# Nanobody mutations at a strand surface of ribosomal protein bL21

The nanobody covered a surface of β-strands and adjoining loops on bacterial large ribosomal subunit protein bL21, where hydrophobic side chains lay among charged ones and exposed backbone. Every binding outcome here was computed from a predicted structure, and neither structures nor outcomes were measured.

Target sequence: MFAVLKTGGKQYKVAKNDTFAVEKLAAEPGETVQFNDILMLGGDAVTVGVPFVADAAVQAEVVDQFKGPKTISYKKRRRKHSSQRKKGHRQQLTMVRVTEILASGAGKSGVKAAIGAGSAPAAAE

Starting nanobody, numbered sequentially rather than by an antibody scheme: QVQLQESGGGLVQPGGSLRLSCAASGDDIDDYNMGWYRQAPGHQRELVAVKIGDDYEYYTESVKGRFTISRDNARKMVYLQMNSLKPEDTAVYYCNARDEDDYQFYYEGDGYWGQGTQVTVSS

Predicted starting complex, target first:
């Protein structure tokens, strides 16, 4: 079974035991968190959310908090003045490993929601 | 587009060391997350280590403290120094390159793969 979850403005197709990094979460290494914004579940049966699958979740263990590579933007994605310096910016990231995919019971799991780090320079959010 | 080729595998006794090398050709590797994976017979390919940029390394728990990933972007080389080898480390080891913003380290995900190099740890 796999799930497509949405967090930090991105979608992730995940299965149990997958390791991936997301925008920094308000959680510490060793904690288990729950992604509640599930766009679909796949496998033997397919469930598609409108927009999210009710009471579904992906649970994951937080592995580490780290900063991504220093970004020197060549993309000109904003078409703004070069003086708008994010030069030297490093994305703050949380490494996680999927422990469970819940097709139901997310509301009763007792596992805290994966919430973006409010203490990360909130300006990044 | 990058092509990857691993080398440095071989037969070693428990407690021994090996250094794997991964030579890249084609694109520069500066903008890739570089990783090592391994696959033992009858098992799925698993992540061993990933080097994200020049500053961050992730290691799977079973190798943490024993293995070191490194990269030399100028020479387009990636290395895996393997110390204190155990029979459980016996596998084919694969080098992998993923775009620097690809943080999904699923073993069958997108990216470029080498052909693999055999490491056998046996007395």
């Amino acid at each position: 079974m796999f799930a497509v979850l949405k967090t930090g403005g991105k979608q992730y197709k995940v299965a149990k035991n997958d390791t991936f990094a997301v925008e920094k979460l308000a959680a510490e290494p060793g904690e288990t968190v729950q992604f509640n914004d599930i766009l679909m579940l796949g496998g033997d049966a397919v469930t598609v959310g409108v927009p999210f699958v009710a009471d579904a979740a992906v649970q994951a263990e937080v592995v580490d908090q780290f900063k991504g590579p220093k970004t020197i933007s060549y993309k000109k994605r904003r078409r703004k003045h070069s003086s708008q310096r994010k030069k030297g910016h490093r994305q703050q990231l949380t490494m996680v490993r999927v422990t469970e995919i819940l097709a139901s019971g997310a509301g009763k799991s007792g596992v805290k929601a994966a919430i973006g780090a409010g203490s990360a320079p909130a300006a990044a959010e | 587009q990058v092509q990857l080729q691993e080398s440095g595998g071989g037969l070693v006794q428990p407690g021994g060391s090996l250094r794997l090398s991964c030579a890249a050709s084609g694109d520069d590797i500066d903008d890739y997350n570089m990783g090592w994976y391994r696959q033992a017979p009858g098992h799925q390919r698993e992540l061993v280590a990933v080097k994200i940029g020049d500053d961050y390394e992730y290691y799977t728990e079973s190798v943490k403290g024993r293995f070191t990933i490194s990269r030399d972007n100028a020479r387009k080389m990636v290395y895996l120094q393997m110390n204190s080898l155990k029979p459980e480390d016996t596998a084919v080891y694969y080098c992998n390159a993923r775009d620097e913003d690809d943080y999904q380290f699923y073993y069958e995900g997108d990216g470029y793969w080498g052909q693999g190099t055999q490491v056998t740890v046996s007395s």

In the binder's CDR2, I52 rested on target F66 and P69, D55 formed a salt bridge with target R90, Y56 met target D64 and F66, and Y58 covered target V63 and M95. In CDR3, Y103 and F105 made backbone hydrogen bonds with target A21 and T19, while Q104 and Y106 lay against target Y12 and D18, respectively. Each step began from the current lead, the best design up to that point.

## Step 1: Y103->F

The Y103->F variant, modelled with the target, seemed about equal to the starting binder, which remained the lead. Phenylalanine kept the backbone bond to target A21 and the packing on A21 and L93, and also reached P69. The tyrosine hydroxyl therefore appeared dispensable.

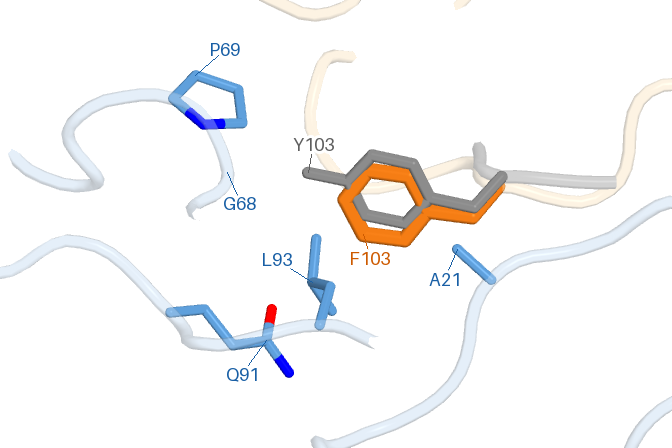
Y103->F, with the old side chain in gray, the new one in orange, and target residues including A21, P69 and L93 in blue. Each close-up shows one of several predicted models, with close polar atoms joined by dashes; the description keeps to bonds found in a majority of the models.

## Step 2: G53->F/Y103->G

Had G53->F/Y103->G been adopted, the target would have been held far more weakly, by prediction. The variant could not be placed reliably. Binder G53 had only grazed target P69, whereas Y103 had covered target A21 and L93. Crowding at one site or loss of the ring at the other could have been responsible.

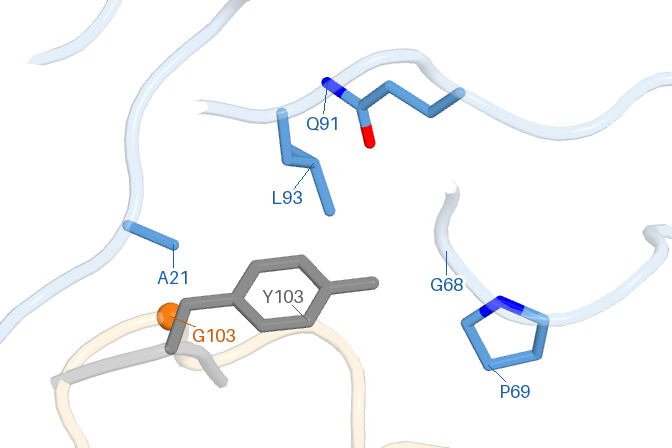
Y103->G near target A21, P69 and L93, with the variant laid onto the earlier design's pose.

## Step 3: Q104->I

Assessed with Q104->I, the binder underperformed the current lead in predicted binding. Isoleucine lay against target Y12, as glutamine had. The mutation traded a flexible amide for a branched hydrocarbon, but the contacts did not explain the decline.

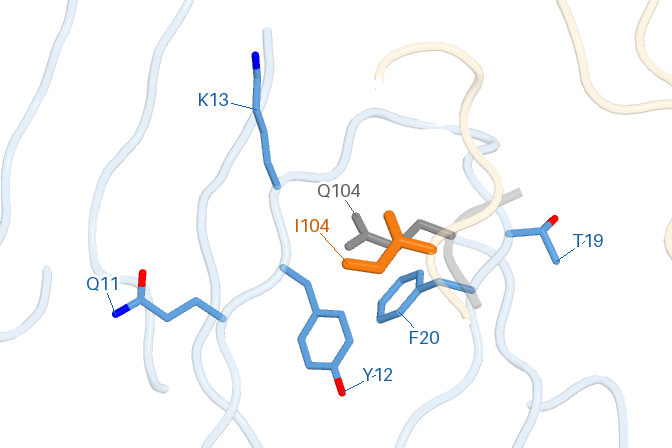
Q104->I beside target Y12, K13 and F20.

## Step 4: Y56->E/F105->V

With Y56->E/F105->V, the modelled association deteriorated sharply, and no dependable binding arrangement emerged. Binder Y56 had hydrogen-bonded to target D64, which glutamate might repel. Binder F105 had spanned target T19, F20 and M95, probably too wide a patch for valine. The two effects could not be separated.

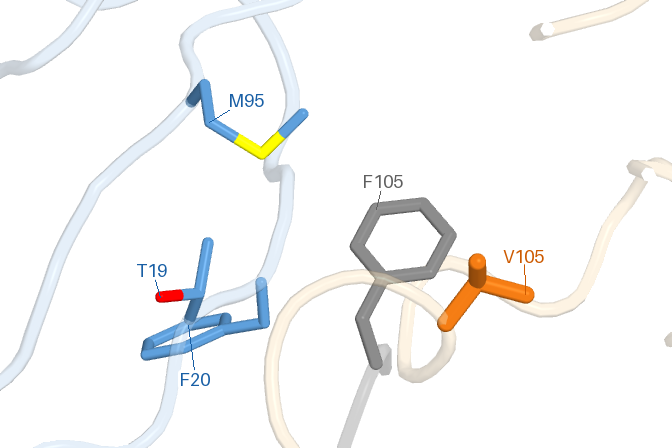
F105->V near target T19, F20 and M95, with the variant superimposed on the earlier design's pose.

## Step 5: Y58->R

Modelled in complex with the target, Y58->R was seemingly a much weaker binder, and its placement was uncertain. Tyrosine had covered target V63 and M95. A flexible, charged side chain was probably a poor partner for this hydrophobic pair.

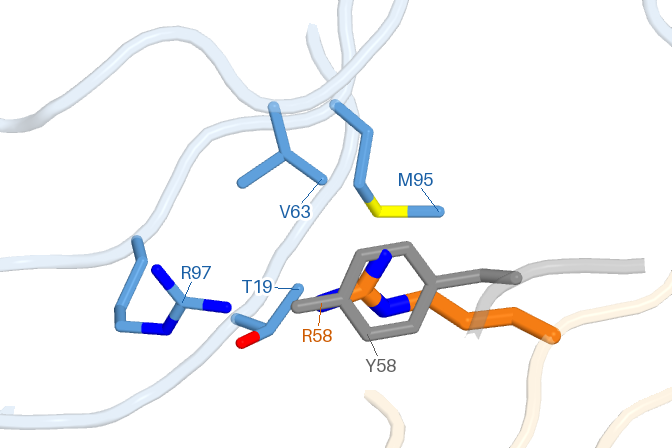
Y58->R with target T19, V63, M95 and R97.

## Step 6: G111->S

With G111->S adopted, the target was predicted to be held more tightly, and this became the current lead. Neither residue at this CDR3 position made lasting contact with the target, and binder F105 lost its backbone bond to target T19. The contacts thus left the gain unexplained, although replacing a flexible glycine may have steadied the loop.

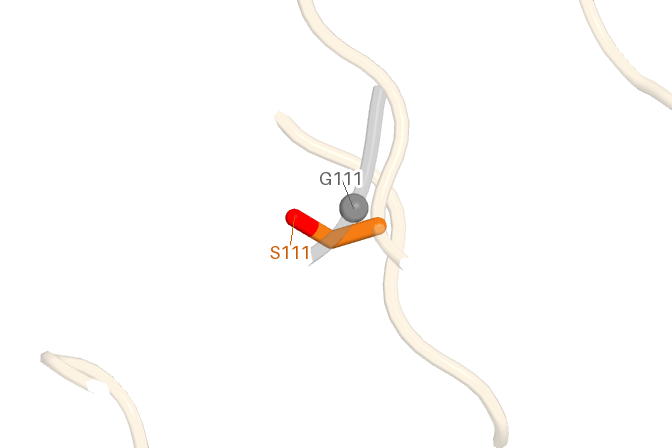
G111->S, with no target residue close enough to be drawn.

## Step 7: Q104->V

On assessment, Q104->V fell far short of the current lead in computed binding. In that lead, Q104 both leaned on target Y12 and hydrogen-bonded to the backbone of target K13. Valine preserved the packing but had no polar group for the bond, which may have contributed to the drop.

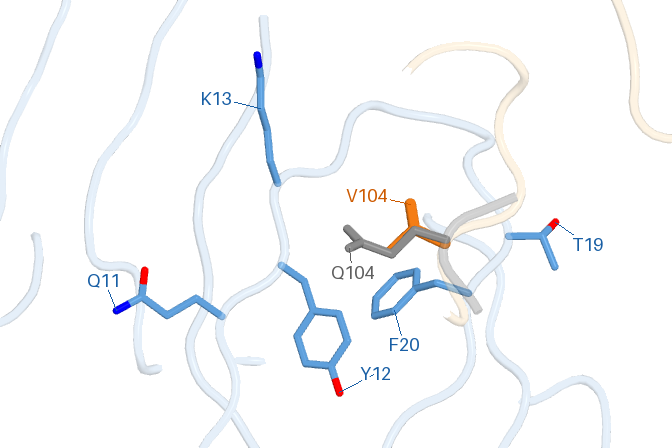
Q104->V beside target Y12, K13 and F20.

## Step 8: I52->V

With I52->V, the predicted association seemed to deteriorate. Valine still met target F66 and P69, so no partner was lost. Being one carbon smaller, it may have filled the space beside their rings less snugly.

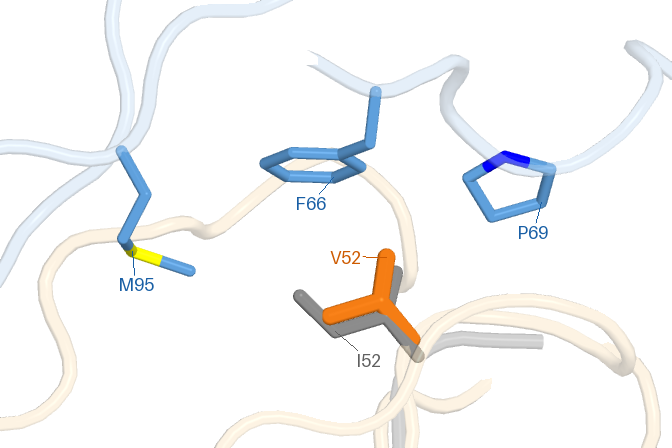
I52->V with target F66, P69 and M95.

## Step 9: Y56->L

The modelled Y56->L variant appeared to be a far weaker binder and found no convincing position on the target. Tyrosine had lain against target D64 and F66 while hydrogen-bonding to D64. Leucine offered neither a ring nor a hydroxyl, suggesting that hydrophobicity alone was insufficient.

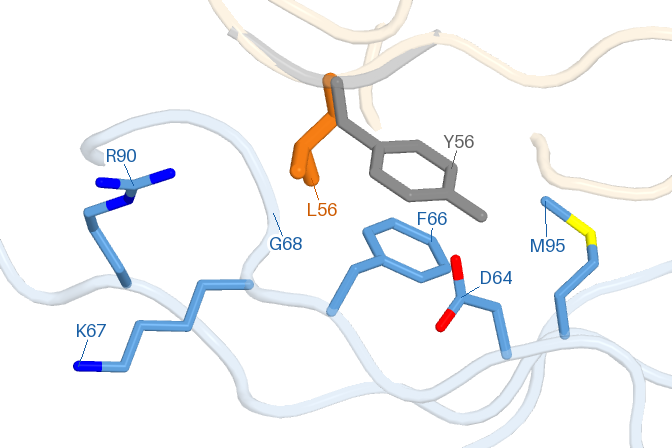
Y56->L near target D64, F66 and M95, with the variant overlaid on the earlier design's pose.

## Step 10: Y58->S

Had Y58->S been kept, a weaker hold on the target would have been expected. The lead's tyrosine stretched across target T19, V63 and M95, whereas serine only brushed M95. Lost hydrophobic coverage was the likely cost, though the decline was smaller than arginine had caused in the earlier lead.

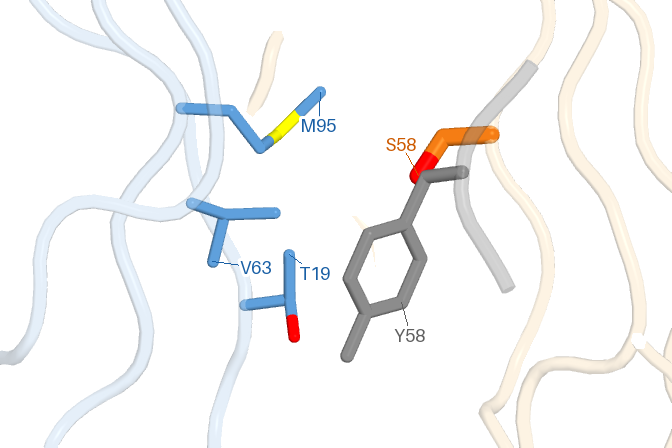
Y58->S facing target T19, V63 and M95.

## Step 11: Y56->M

Assessed with Y56->M, the binder greatly underperformed the current lead in predicted affinity, and its orientation was unresolved. Methionine was more pliable than leucine, but likewise could not supply tyrosine's hydrogen bond to target D64 or its flat face against target F66.

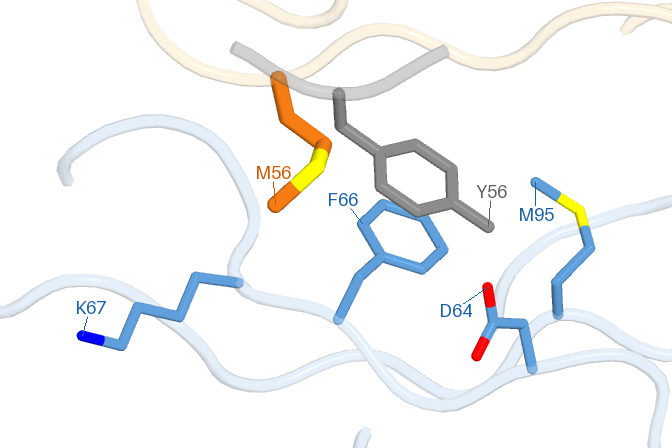
Y56->M with target D64, F66, K67 and M95.

## Step 12: G53->I/D55->S

With G53->I/D55->S, the computed association weakened. Binder I53 settled against target P69, which glycine had hardly reached. Binder S55 hydrogen-bonded to the backbone of target K67, replacing aspartate's salt bridge with target R90. The lost charge pair may have outweighed the new contacts, but neither mutation was tested alone.

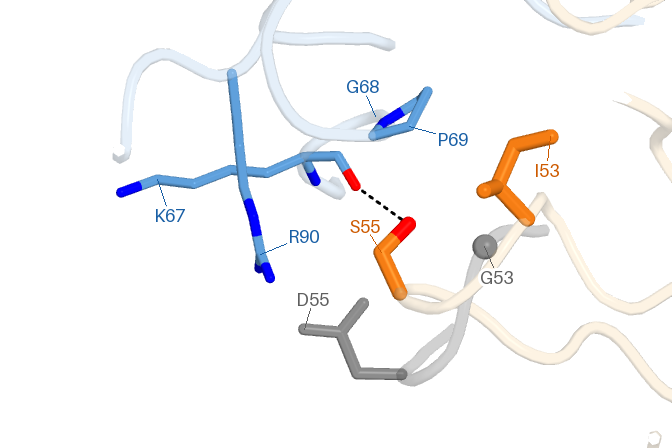
G53->I/D55->S beside target K67, G68, P69 and R90.

## Step 13: Y103->I

The Y103->I variant, modelled with the target, was seemingly a much poorer binder. Tyrosine had covered target A21 and L93 and paired with the A21 backbone, but the variant yielded no trustworthy complex. Since phenylalanine had been tolerated, the shorter, β-branched shape of isoleucine was a plausible problem.

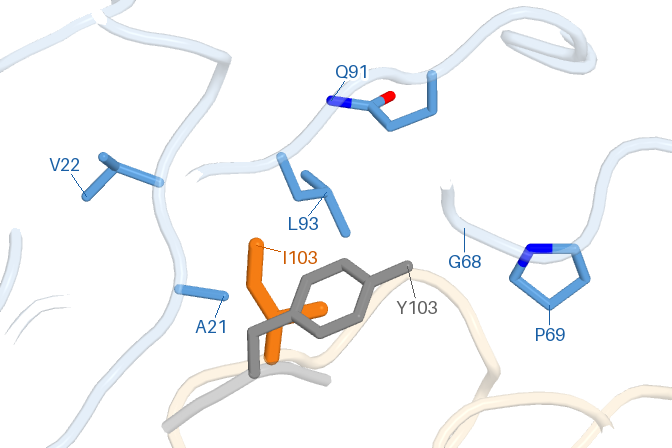
Y103->I among target A21, V22, P69 and L93.

## Step 14: Y56->R

Adopting Y56->R was predicted to loosen the hold on the target greatly. Arginine could in principle have paired with target D64, yet no reliable arrangement formed. As with the other replacements here, losing tyrosine's combined fit to target D64 and F66 seemed the likeliest cause.

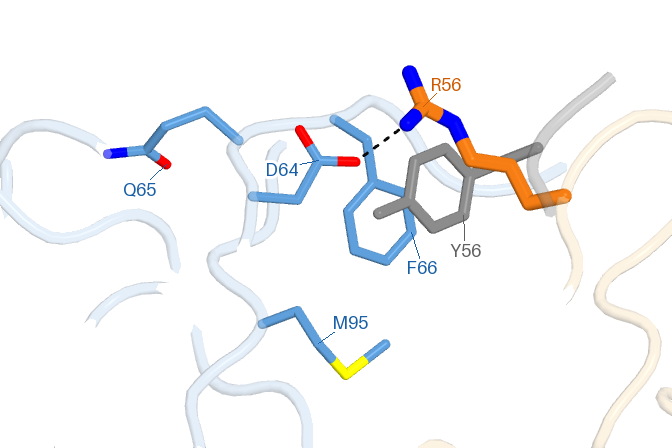
Y56->R near target D64, Q65, F66 and M95.

## Step 15: Y106->G/Y107->P

Assessed with Y106->G/Y107->P, the binder outperformed the current lead in predicted binding and replaced it, retaining S111. Binder Y106 had rested on target D18 and T19, which glycine only skimmed. Binder P107 lightly touched target D18, whereas Y107 had lacked a consistent partner.

Elsewhere, binder framework residue L47 came against target T19, and binder F105 regained its backbone bond to T19 while losing contact with target F20. Glycine permits unusual backbone angles and proline restricts them, so together they may have reshaped CDR3 to lie better along the target strand.

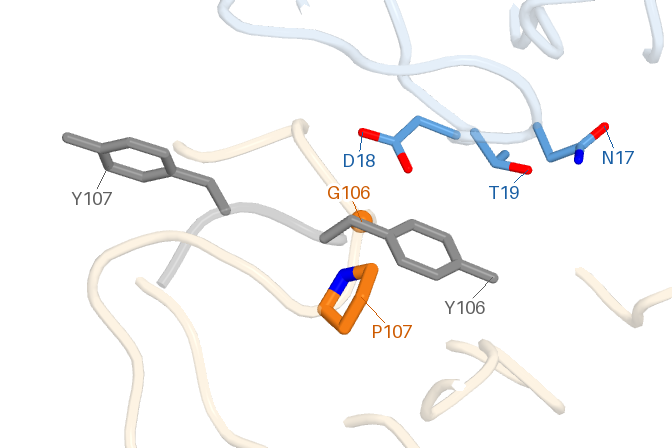
Y106->G/Y107->P beside target N17, D18 and T19.

## Step 16: I52->F

With I52->F, the modelled association deteriorated severely. Phenylalanine kept target F66 and P69 as partners and added G68 and L93. Binder Y103 gained a hydrogen bond to target Q91, but binder L47 left target T19. Despite the extra contacts, the larger ring may have pushed the nanobody out of its best fit.

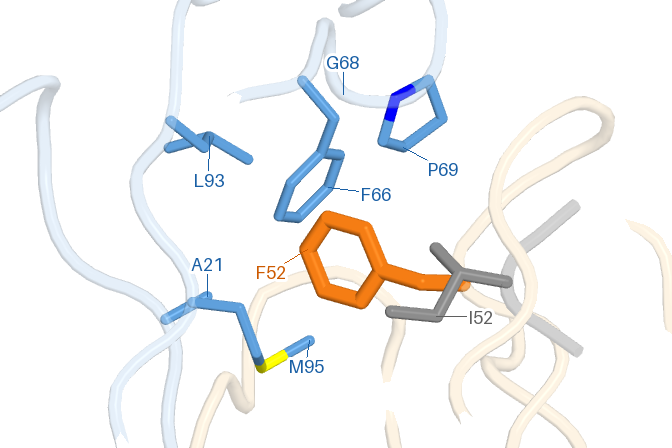
I52->F among target F66, G68, P69 and L93.

## Step 17: D55->N/Y103->K

The D55->N/Y103->K variant seemed a weaker binder in the modelled complex. At binder position 55, the salt bridge with target R90 gave way to a hydrogen bond to the target K67 backbone. Binder K103 preserved the backbone bond to target A21 and the packing on A21 and L93, presumably helped by its long aliphatic stem, and binder F105 recovered contact with target F20. Either mutation could have caused the decline.

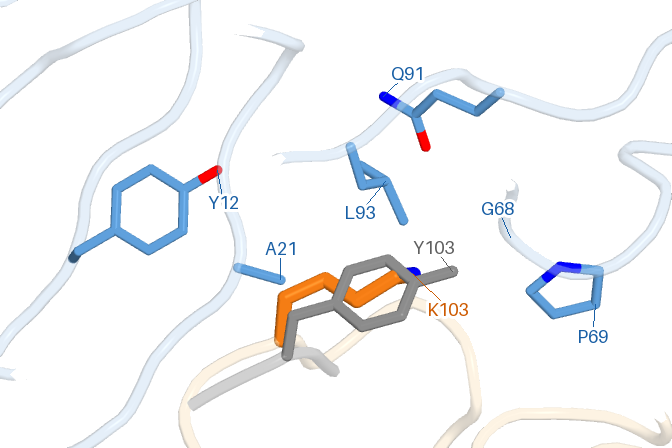
Y103->K with target Y12, A21, Q91 and L93.

## Step 18: Q104->V

With Q104->V adopted, a tighter hold on the target was predicted, and the variant became the current lead. Valine gave up glutamine's bond to the target K13 backbone, as in step 7, but now reached target F20 as well as Y12. The two backgrounds differed only by Y106->G/Y107->P, which probably positioned valine to meet both aromatic rings.

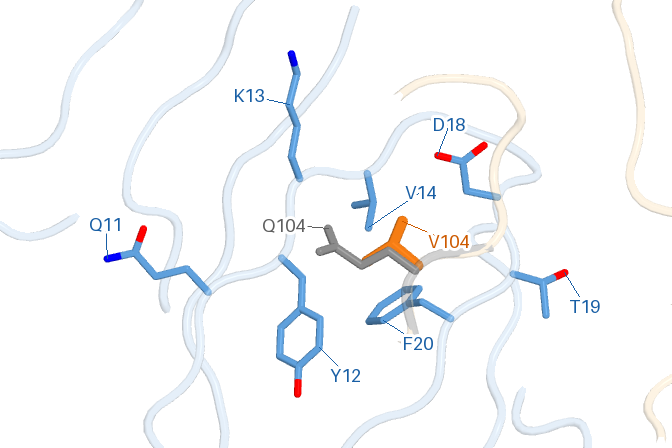
Q104->V beside target Y12, K13, V14 and F20.

## Final design: Q104->V/Y106->G/Y107->P/G111->S

The best design overall: QVQLQESGGGLVQPGGSLRLSCAASGDDIDDYNMGWYRQAPGHQRELVAVKIGDDYEYYTESVKGRFTISRDNARKMVYLQMNSLKPEDTAVYYCNARDEDDYVFGPEGDSYWGQGTQVTVSS

Its predicted binding was far better than that of the starting nanobody, and its interface was modelled with confidence. All the retained mutations lay in CDR3.

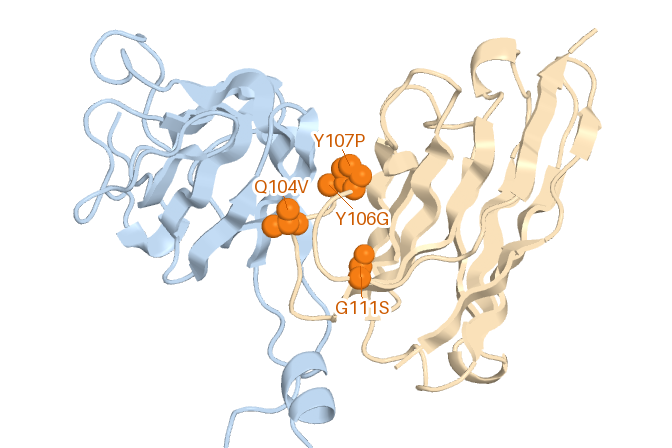
The whole final complex, with the target in pale blue, the binder in pale orange and the side chains that differ from the start as orange spheres.

## What the target wanted from a binder

In the binder's CDR2, the predictions favored tyrosine at 56, with a ring for target F66 and a hydrogen bond for target D64, and tyrosine at 58 to cover target T19, V63 and M95. Isoleucine at 52 suited target F66 and P69 better than a smaller or larger side chain. Aspartate at 55, opposite target R90, also seemed preferable, although it was only changed alongside other mutations.

In CDR3, they favored an aromatic residue at 103 over target A21 and L93, with the backbones of binder 103 and 105 paired to target A21 and T19 in the best design. Binder F105 covered target T19 and M95, but was never varied alone. Valine at 104 suited target Y12 and F20 only once binder G106 and P107 were present, a pair that also brought framework L47 onto target T19. Serine at 111 helped without steady contact.

The predictions argued against replacing binder Y56, putting arginine or serine at 58, resizing I52, or placing isoleucine, and possibly glycine, at 103. They also disfavored a branched hydrophobic residue at 104 while the binder still carried Y106 and Y107.